# Reading the interface of a minibinder against a DUF402 protein

The starting design was a 64-residue minibinder that rested its first and third helices against the target, a DUF402 domain-containing protein. All structures and binding outcomes here were predicted by computer, not measured.

Target sequence: MEQLKIKSHKYPHRPHIEVEGMLLKETEEYFLVICDETTILRHFIKNIDIPLQYKTLHFLPKYHGYTVSIALDKAYQPIKIFCNISSPCERDRDGNITYLDLDLDYVKTDNDEWFLRNNDMFLENSAKFNYPFQLANFALVSLQELKNNIEAHKFPFNVQNFSDYIK

Starting binder sequence: MSRFSKLRGDELVQAVYKAALKGEDIIDELREAKKTAPPPERDFLKRIIIFLELVKEQRERRAQ

In silico complex, binder last:
């Protein structure tokens, strides 16, 4: 299996997050990457290291403006789902997976409710870093697409146990 | 006509974000601007209205 990094940046080219994982699958439409529970996420903007504490499955679409990170219990069932609004994911020249993080998060936690996170950060960064009109609009379109795909139970939101994808 | 009705491109985006960051409730003004906006601005206005409505609803739920 291929070891690689998932690397995000903020507009225009500010390093954001790096995390190592194992590529489980690559299709024309997405990457599927697993990080074990001892994995350390490097956050360059906060200048901190964040332990994941859970096996985490990353669904990284090549043609959608969001990523999906799913914390898994020992039975490979979802505990929490974190979706970042982003550019579509692609490989860089070193073979790592990269995307532009667009600030907005859509999160499902223990209370089974989805909620939007970082709405003020999105507005602040858009103003401070002069997000182009097309990028700002793409982020908003992608949020709506993510919500629609969640409601339609599209993969990976239709999976209750990920053991078959990991083992 | 609202303050957003004649703004285009990046000027529209910046004006909207600046007003929202000040805490202004601009949804009705954005709806007014959308009525006469050309297609690119109309799509942005549609989307930012939905976004700001979501933020408002979420804030109201968490306040209960």
């Amino acid at each position: 299996m291929e070891q690689l990094k998932i690397k995000s940046h903020k507009y225009p080219h500010r390093p954001h997050i790096e995390v190592e994982g194992m590529l489980l699958k690559e299709t024309e439409e997405y990457f599927l990457v697993i990080c074990d529970e001892t994995t350390i996420l490097r956050h360059f903007i906060k200048n901190i290291d964040i332990p994941l504490q859970y096996k985490t499955l990353h669904f990284l679409p090549k043609y959608h403006g969001y990523t999906v990170s799913i914390a898994l219990d020992k039975a490979y069932q979802p505990i929490k789902i974190f979706c970042n609004i982003s550019s579509p994911c692609e490989r860089d020249r070193d073979g790592n997976i990269t995307y532009l993080d667009l600030d907005l998060d859509y999160v499902k936690t223990d209370n089974d409710e989805w909620f939007l996170r970082n709405n003020d950060m999105f507005l602040e960064n858009s103003a401070k870093f002069n997000y182009p009109f097309q990028l700002a609009n793409f982020a908003l379109v992608s949020l709506q697409e993510l919500k629609n795909n969640i409601e339609a139970h599209k993969f990976p939101f239709n999976v209750q146990n990920f053991s078959d994808y990991i083992k | 006509m609202s303050r957003f009705s004649k703004l285009r491109g990046d000027e529209l985006v910046q004006a909207v974000y600046k007003a929202a960051l000040k805490g202004e409730d601009i949804i009705d003004e954005l709806r007014e601007a959308k009525k006469t906006a050309p297609p690119p601005e109309r799509d942005f206005l549609k989307r930012i209205i939905i976004f700001l409505e979501l933020v408002k609803e979420q804030r109201e739920r968490r306040a209960q």

On binder helix 1, V13 lay against the target's loop residue F133, while Y17 and L21 covered the target helix around L123. On binder helix 3, F44, R47 and I48 gathered around target L140, and F51 sat among several target leucines. Farther along, binder Q58 hydrogen-bonded to the backbone of a target strand at L116, and binder R61 formed a salt bridge with target E113. This design served as the first lead.

## Design 1

Changing V to L at position 13 was predicted to improve binding greatly. Both side chains packed against target F133 from helix 1, but their surroundings shifted. Binder Q14 and Y17 gained contacts with target A127, and binder E41 met target F133. Binder D10 and P40 lost their contacts with that phenylalanine, and binder F44 left target L140.

In this setting, a longer side chain may have seated the helix more favorably. The variant became the current lead.

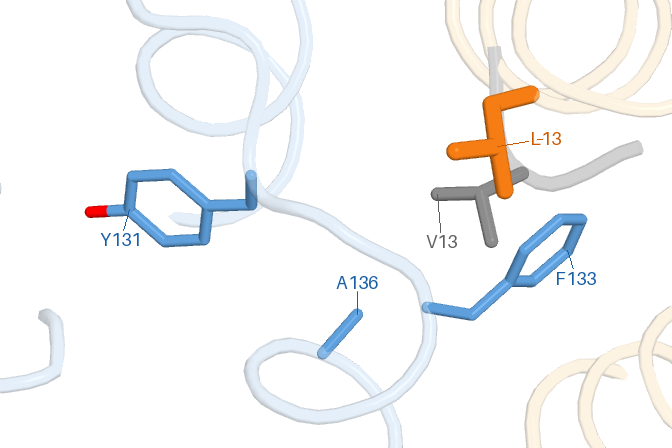
V to L at position 13 near target Y131, F133 and A136, with the old side chain gray, the new one orange and target residues blue. Throughout, dashed lines are the polar contacts of just the one model drawn; the discussion ignores those that don't recur across predictions.

## Design 2

In a word, the prediction for L to H at position 21 was worse, and by a wide margin. Leucine on helix 1 had rested against target D120, L123 and E124, which histidine only grazed. Binder E41 also left target F133. The polar ring was probably a poor cover for the nonpolar side chain of target L123. The current lead kept L21.

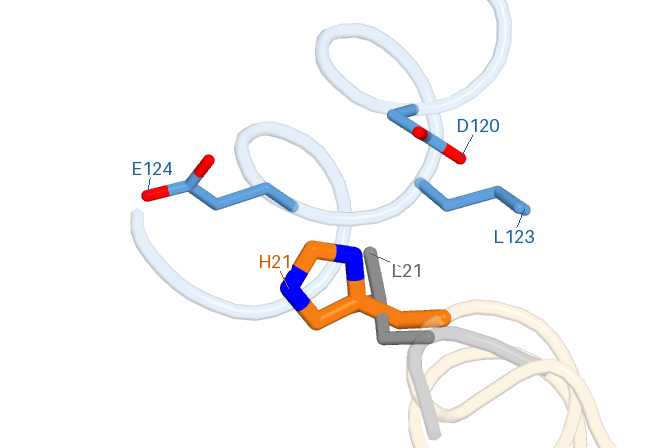
L to H at position 21, beside target D120, L123 and E124.

## Design 3

The expected effect on affinity of E to D at position 41 was strongly detrimental. Glutamate on helix 3 had reached target F133, whereas aspartate made no lasting contact, and binder F51 lost touch with target L123. Aspartate has the same charge but one fewer methylene group, so reach was the likelier problem. The edit was dropped.

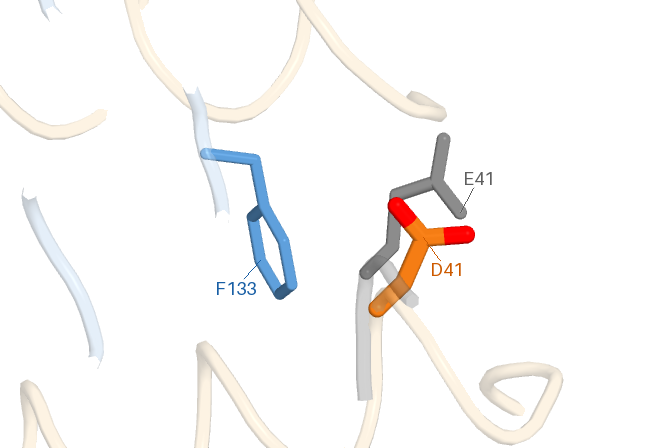
E to D at position 41, beside target F133.

## Design 4

With L to D at position 21, modelled recognition of the target was far poorer. Of leucine's target partners, D120, L123 and E124, aspartate retained only E124. Binder Q14 also moved its hydrogen bond from the backbone of target A127 to that of S126. Placing a negative charge beside acidic residues plausibly added repulsion to the loss of hydrophobic cover. The current lead stood.

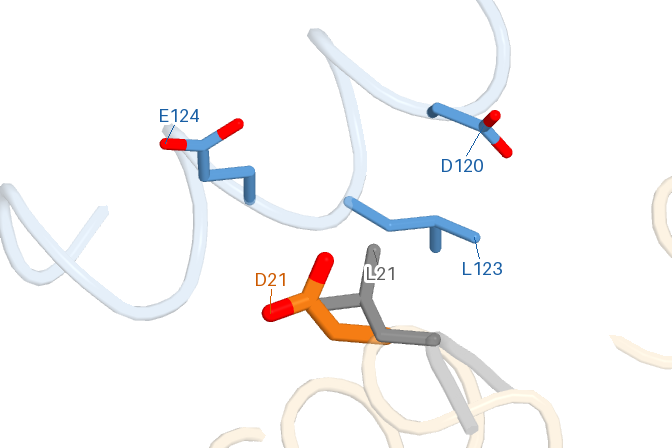
L to D at position 21, with target D120, L123 and E124.

## Design 5

F to W at position 51 was predicted to leave the binder less able to bind. From helix 3, phenylalanine had contacted target L104, L116, N119, F122, L123, L140 and L143. Tryptophan lost L116 and L143, and binder L54 also came away from target L116. The larger ring apparently matched this mostly hydrophobic pocket less well, and F51 stayed.

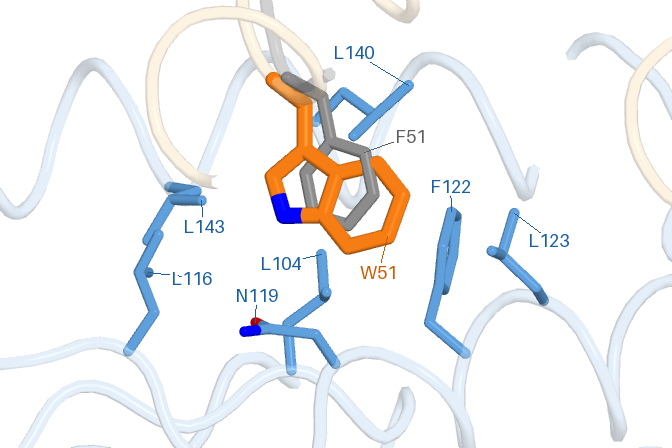
F to W at position 51, among target L104, L116, N119, F122, L123, L140 and L143.

## Design 6

Introduced into the binder, R to E at position 59 lowered the computed affinity. Arginine on helix 3 had only brushed target N119, and glutamate found no stable partner. Binder Q14 and Y17 lost contacts with target A127, as did binder E41 with target F133. Reversing the charge near target D120 may have been unfavorable, even with so little direct contact. The edit was not kept.

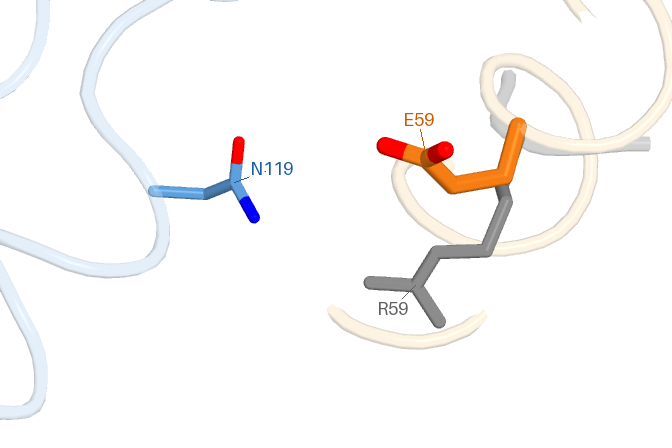
R to E at position 59, beside target N119.

## Design 7

Changing L to M at position 13 was predicted to leave binding essentially untouched. Methionine leaned on target F133 as leucine had, and no other contacts changed. Either nonpolar chain seemed able to cover the aromatic ring. The current lead retained L13.

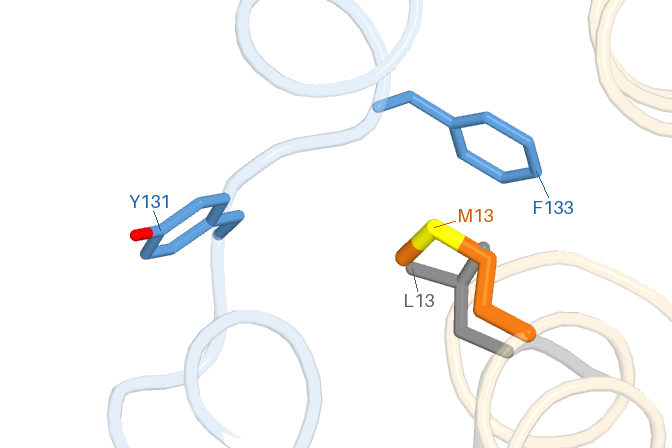
L to M at position 13, near target Y131 and F133.

## Design 8

Put briefly, the prediction for Q to V at position 58 was much worse. Glutamine on helix 3 had packed against target F115 and L116 and hydrogen-bonded to the L116 backbone. Valine held none of these contacts. Elsewhere, binder F44 gained target L140 while binder E41 lost target F133.

An exposed strand backbone offers polar groups that a short, nonpolar side chain cannot satisfy, which probably explained the result. Q58 stayed.

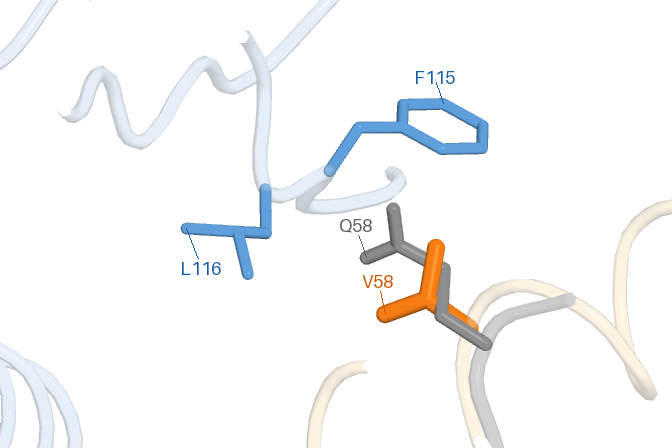
Q to V at position 58, beside target F115 and L116.

## Design 9

For L to Y at position 21, the computed effect on affinity was severely detrimental. Tyrosine kept leucine's contact with target E124 but lost D120 and L123, and binder E41 parted from target F133. In these surroundings, the ring apparently could not settle over target L123 as leucine did. The current lead was unchanged.

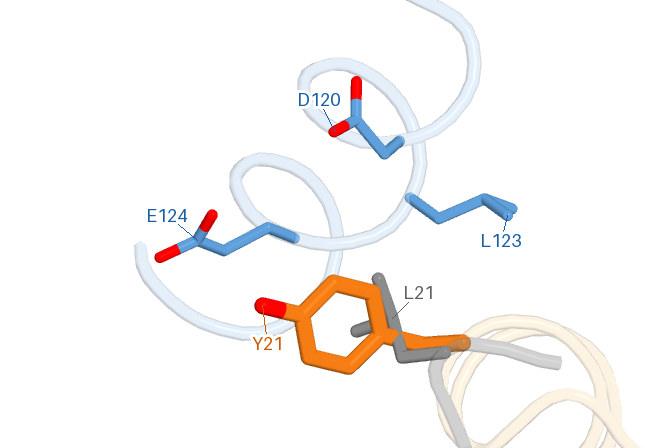
L to Y at position 21, near target D120, L123 and E124.

## Design 10

In the variant with Q to M at position 58, predicted recognition of the target was much poorer. Methionine merely skimmed target Y106, W114, F115 and L116, and glutamine's hydrogen bond to the L116 backbone was gone. A new bond from binder R61 to the backbone of target W114 did not compensate.

Methionine is about as long as glutamine, which suggested that the amide mattered beyond simple reach. The edit was discarded.

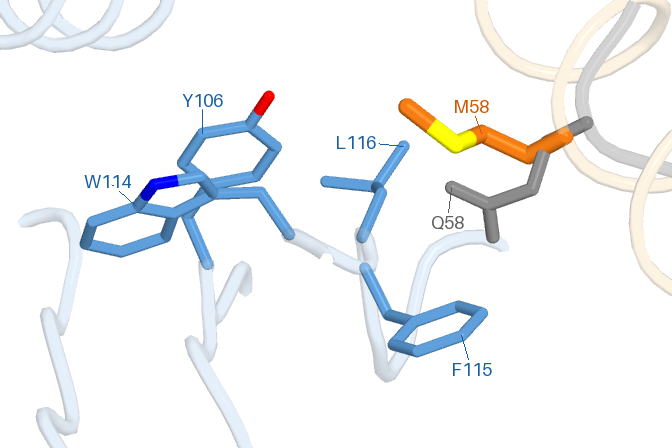
Q to M at position 58, with target Y106, W114, F115 and L116.

## Design 11

R to M at position 62 was expected to leave the binder about as able to bind as before. Arginine, near the end of helix 3, had made only glancing contact with target F115, and methionine made none that lasted. Binder L54 also slipped off target L116, seemingly at little cost. The current lead kept R62.

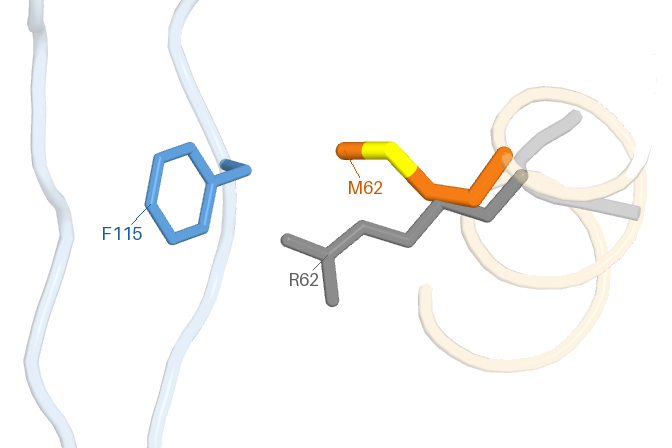
R to M at position 62, beside target F115.

## Design 12

Once introduced, Q to W at position 58 gave a badly compromised predicted affinity. The variant could not be placed reliably on the target, so its contacts were uncertain. A bulky indole may have been unable to reproduce glutamine's fit against target F115 and its bond to the L116 backbone. Glutamine was retained.

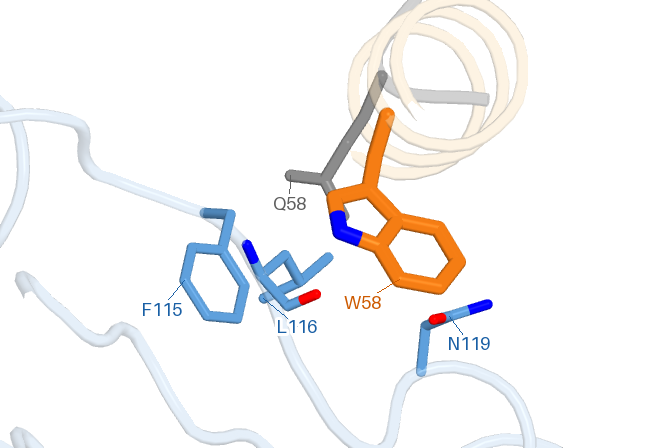
Q to W at position 58, with target F115, L116 and N119.

## Design 13

Changing L to R at position 13 left predicted binding about the same. Arginine still lay against target F133, while binder P40 replaced binder E41 as another partner of that ring. Arginine's long hydrocarbon stem can stand in for a nonpolar side chain, and may have done so here. L13 remained in the current lead.

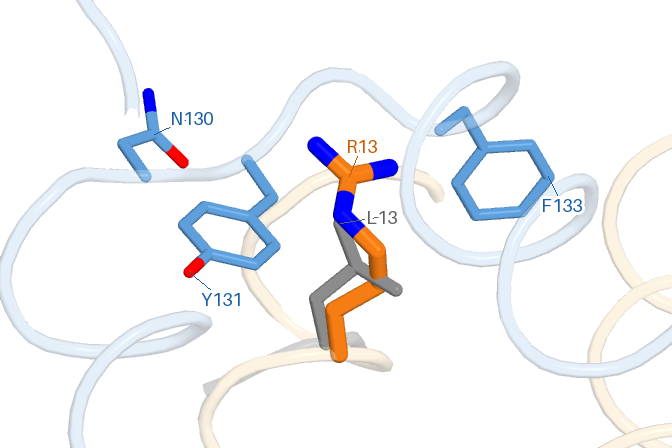
L to R at position 13, near target N130, Y131 and F133.

## Design 14

Summed up in a word, the prediction for R to N at position 47 was better. Arginine on helix 3 had lain across target L140 and V141. Asparagine gave up V141, kept L140 and hydrogen-bonded to target N137 and Q144. Binder F44 also gained target L140, although binder F51 lost target L123.

The compact amide probably suited the polar residues one helical turn to either side of target L140. This variant, carrying L13 and N47, became the current lead.

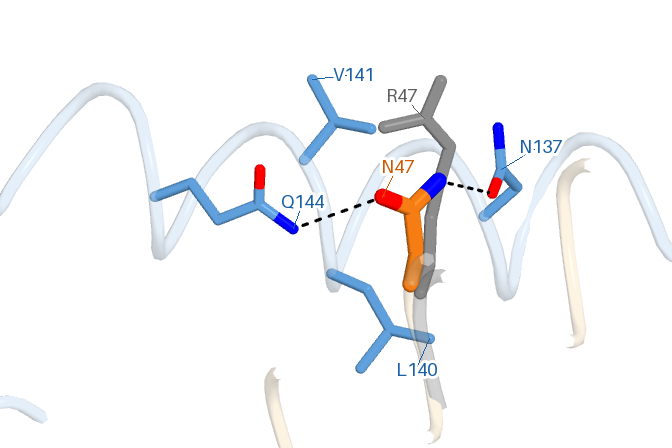
R to N at position 47, among target N137, L140, V141 and Q144.

## Design 15

No appreciable effect on affinity was expected from D to S at position 43. Aspartate on helix 3 had lightly touched target N137, and serine formed a hydrogen bond with it. Such a bond can yield little when it merely replaces bonds to water, which may have applied here. The edit was not carried forward.

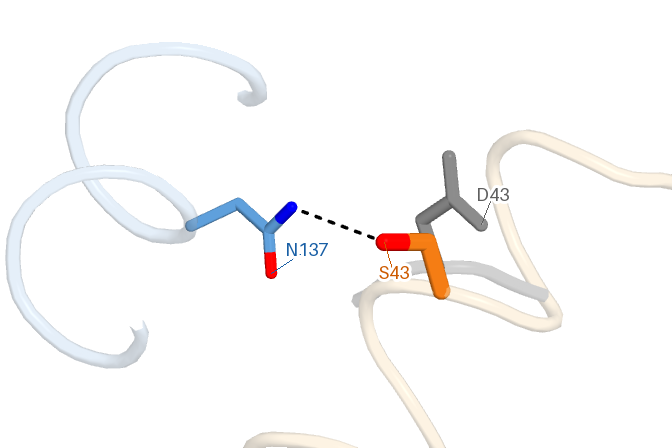
D to S at position 43, beside target N137.

## Design 16

With Y to V at position 17, modelled recognition of the target was better. Valine on helix 1 kept tyrosine's target partners, L123, S126 and A127. Binder D10 regained its hydrogen bond to the backbone of target F133, and binder L13 added target Y131 and A136. In exchange, binder Q14 lost target A127 and binder L21 lost target D120.

The smaller side chain may have let helix 1 settle closer to the target loop. V17 joined L13 and N47 in the current lead.

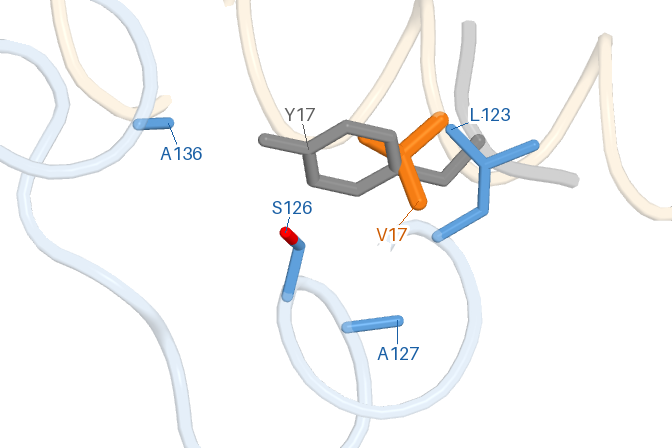
Y to V at position 17, with target L123, S126, A127 and A136.

## Design 17

L to V at position 13 was predicted to leave the binder roughly as able to bind. Valine held target F133 and A136 but lost Y131, while binder A20 and P40 picked up target L123 and F133, respectively.

This reversed the edit of design 1 without undoing its large predicted gain. Side-chain length here perhaps mattered less once V17 and N47 were present. The current lead kept L13.

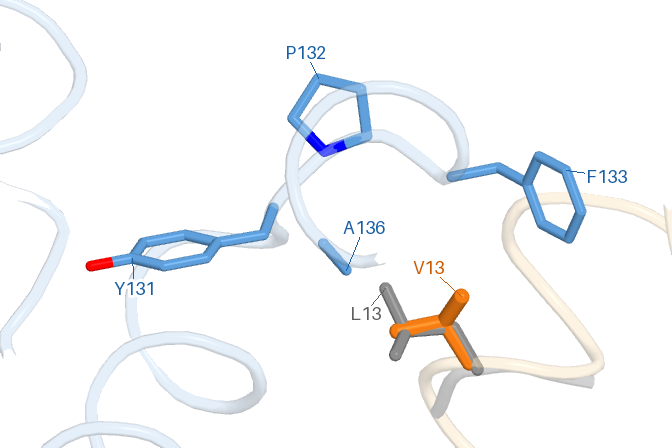
L to V at position 13, near target Y131, P132, F133 and A136.

## Design 18

Introduced into the binder, P to A at position 39 roughly conserved the computed affinity. Neither residue engaged the target consistently from this spot early in helix 3. Binder E41 lost its contact with target F133 with no evident penalty, suggesting that the contact was dispensable here. P39 stayed.

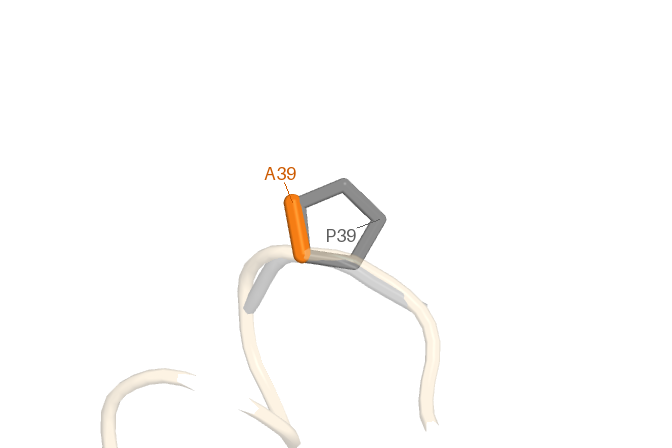
P to A at position 39, with no target residue close enough to be drawn.

## Design 19

Changing L to W at position 21 was predicted to leave binding largely untouched. Tryptophan preserved leucine's packing against target L123 and E124. Binder K18 and A20 gained target A127 and L123, respectively, while binder E41 lost target F133.

Unlike histidine, aspartate and tyrosine, tryptophan kept target L123 covered, which may explain why it was tolerated. However, it alone was tried alongside V17 and N47, so the comparison was not direct. The current lead retained L21.

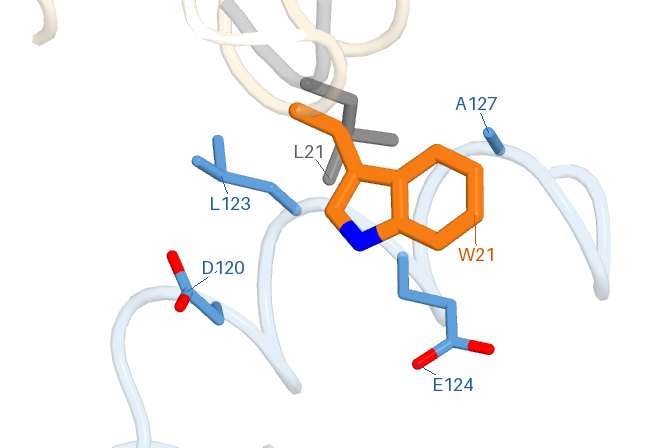
L to W at position 21, with target D120, L123, E124 and A127.

## The best design and what the target wants

Design 16 ranked best overall, combining V to L at position 13, Y to V at position 17 and R to N at position 47. Its interface was modelled with confidence, and its predicted binding was far better than that of the start.

Final binder sequence: MSRFSKLRGDELLQAVVKAALKGEDIIDELREAKKTAPPPERDFLKNIIIFLELVKEQRERRAQ

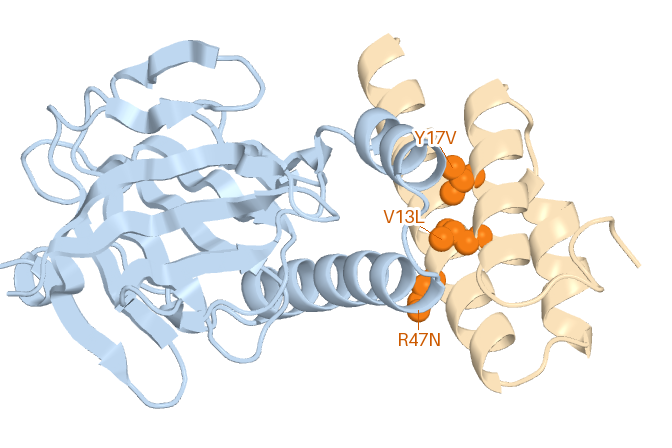
The final complex, with the target pale blue, the binder pale orange and the side chains that differ from the start as orange spheres.

On binder helix 3, the predictions favored glutamine at 58 to bond with the backbone of target L116, phenylalanine at 51 to fit the leucine-rich pocket, and asparagine at 47 to bridge target N137 and Q144. They also preferred arginine to glutamate at 59, where it paired with target D120 in the final model. Glutamate far outperformed aspartate at 41, though its contact with target F133 did not fully explain this, since other variants lost it harmlessly.

On binder helix 1, the predictions favored valine over tyrosine at 17, and a hydrophobic side chain at 21 that kept target L123 covered. Position 13 called for packing against target F133, with leucine a dependable choice among several. Positions 39, 43 and 62 tolerated the one edit tried at each.

The choices to avoid, by these predictions, were removing the amide at 58, enlarging the ring at 51, shortening the side chain at 41, placing an acid at 21 or 59 near the target's acidic residues, and using histidine or tyrosine at 21, at least while binder Y17 was present.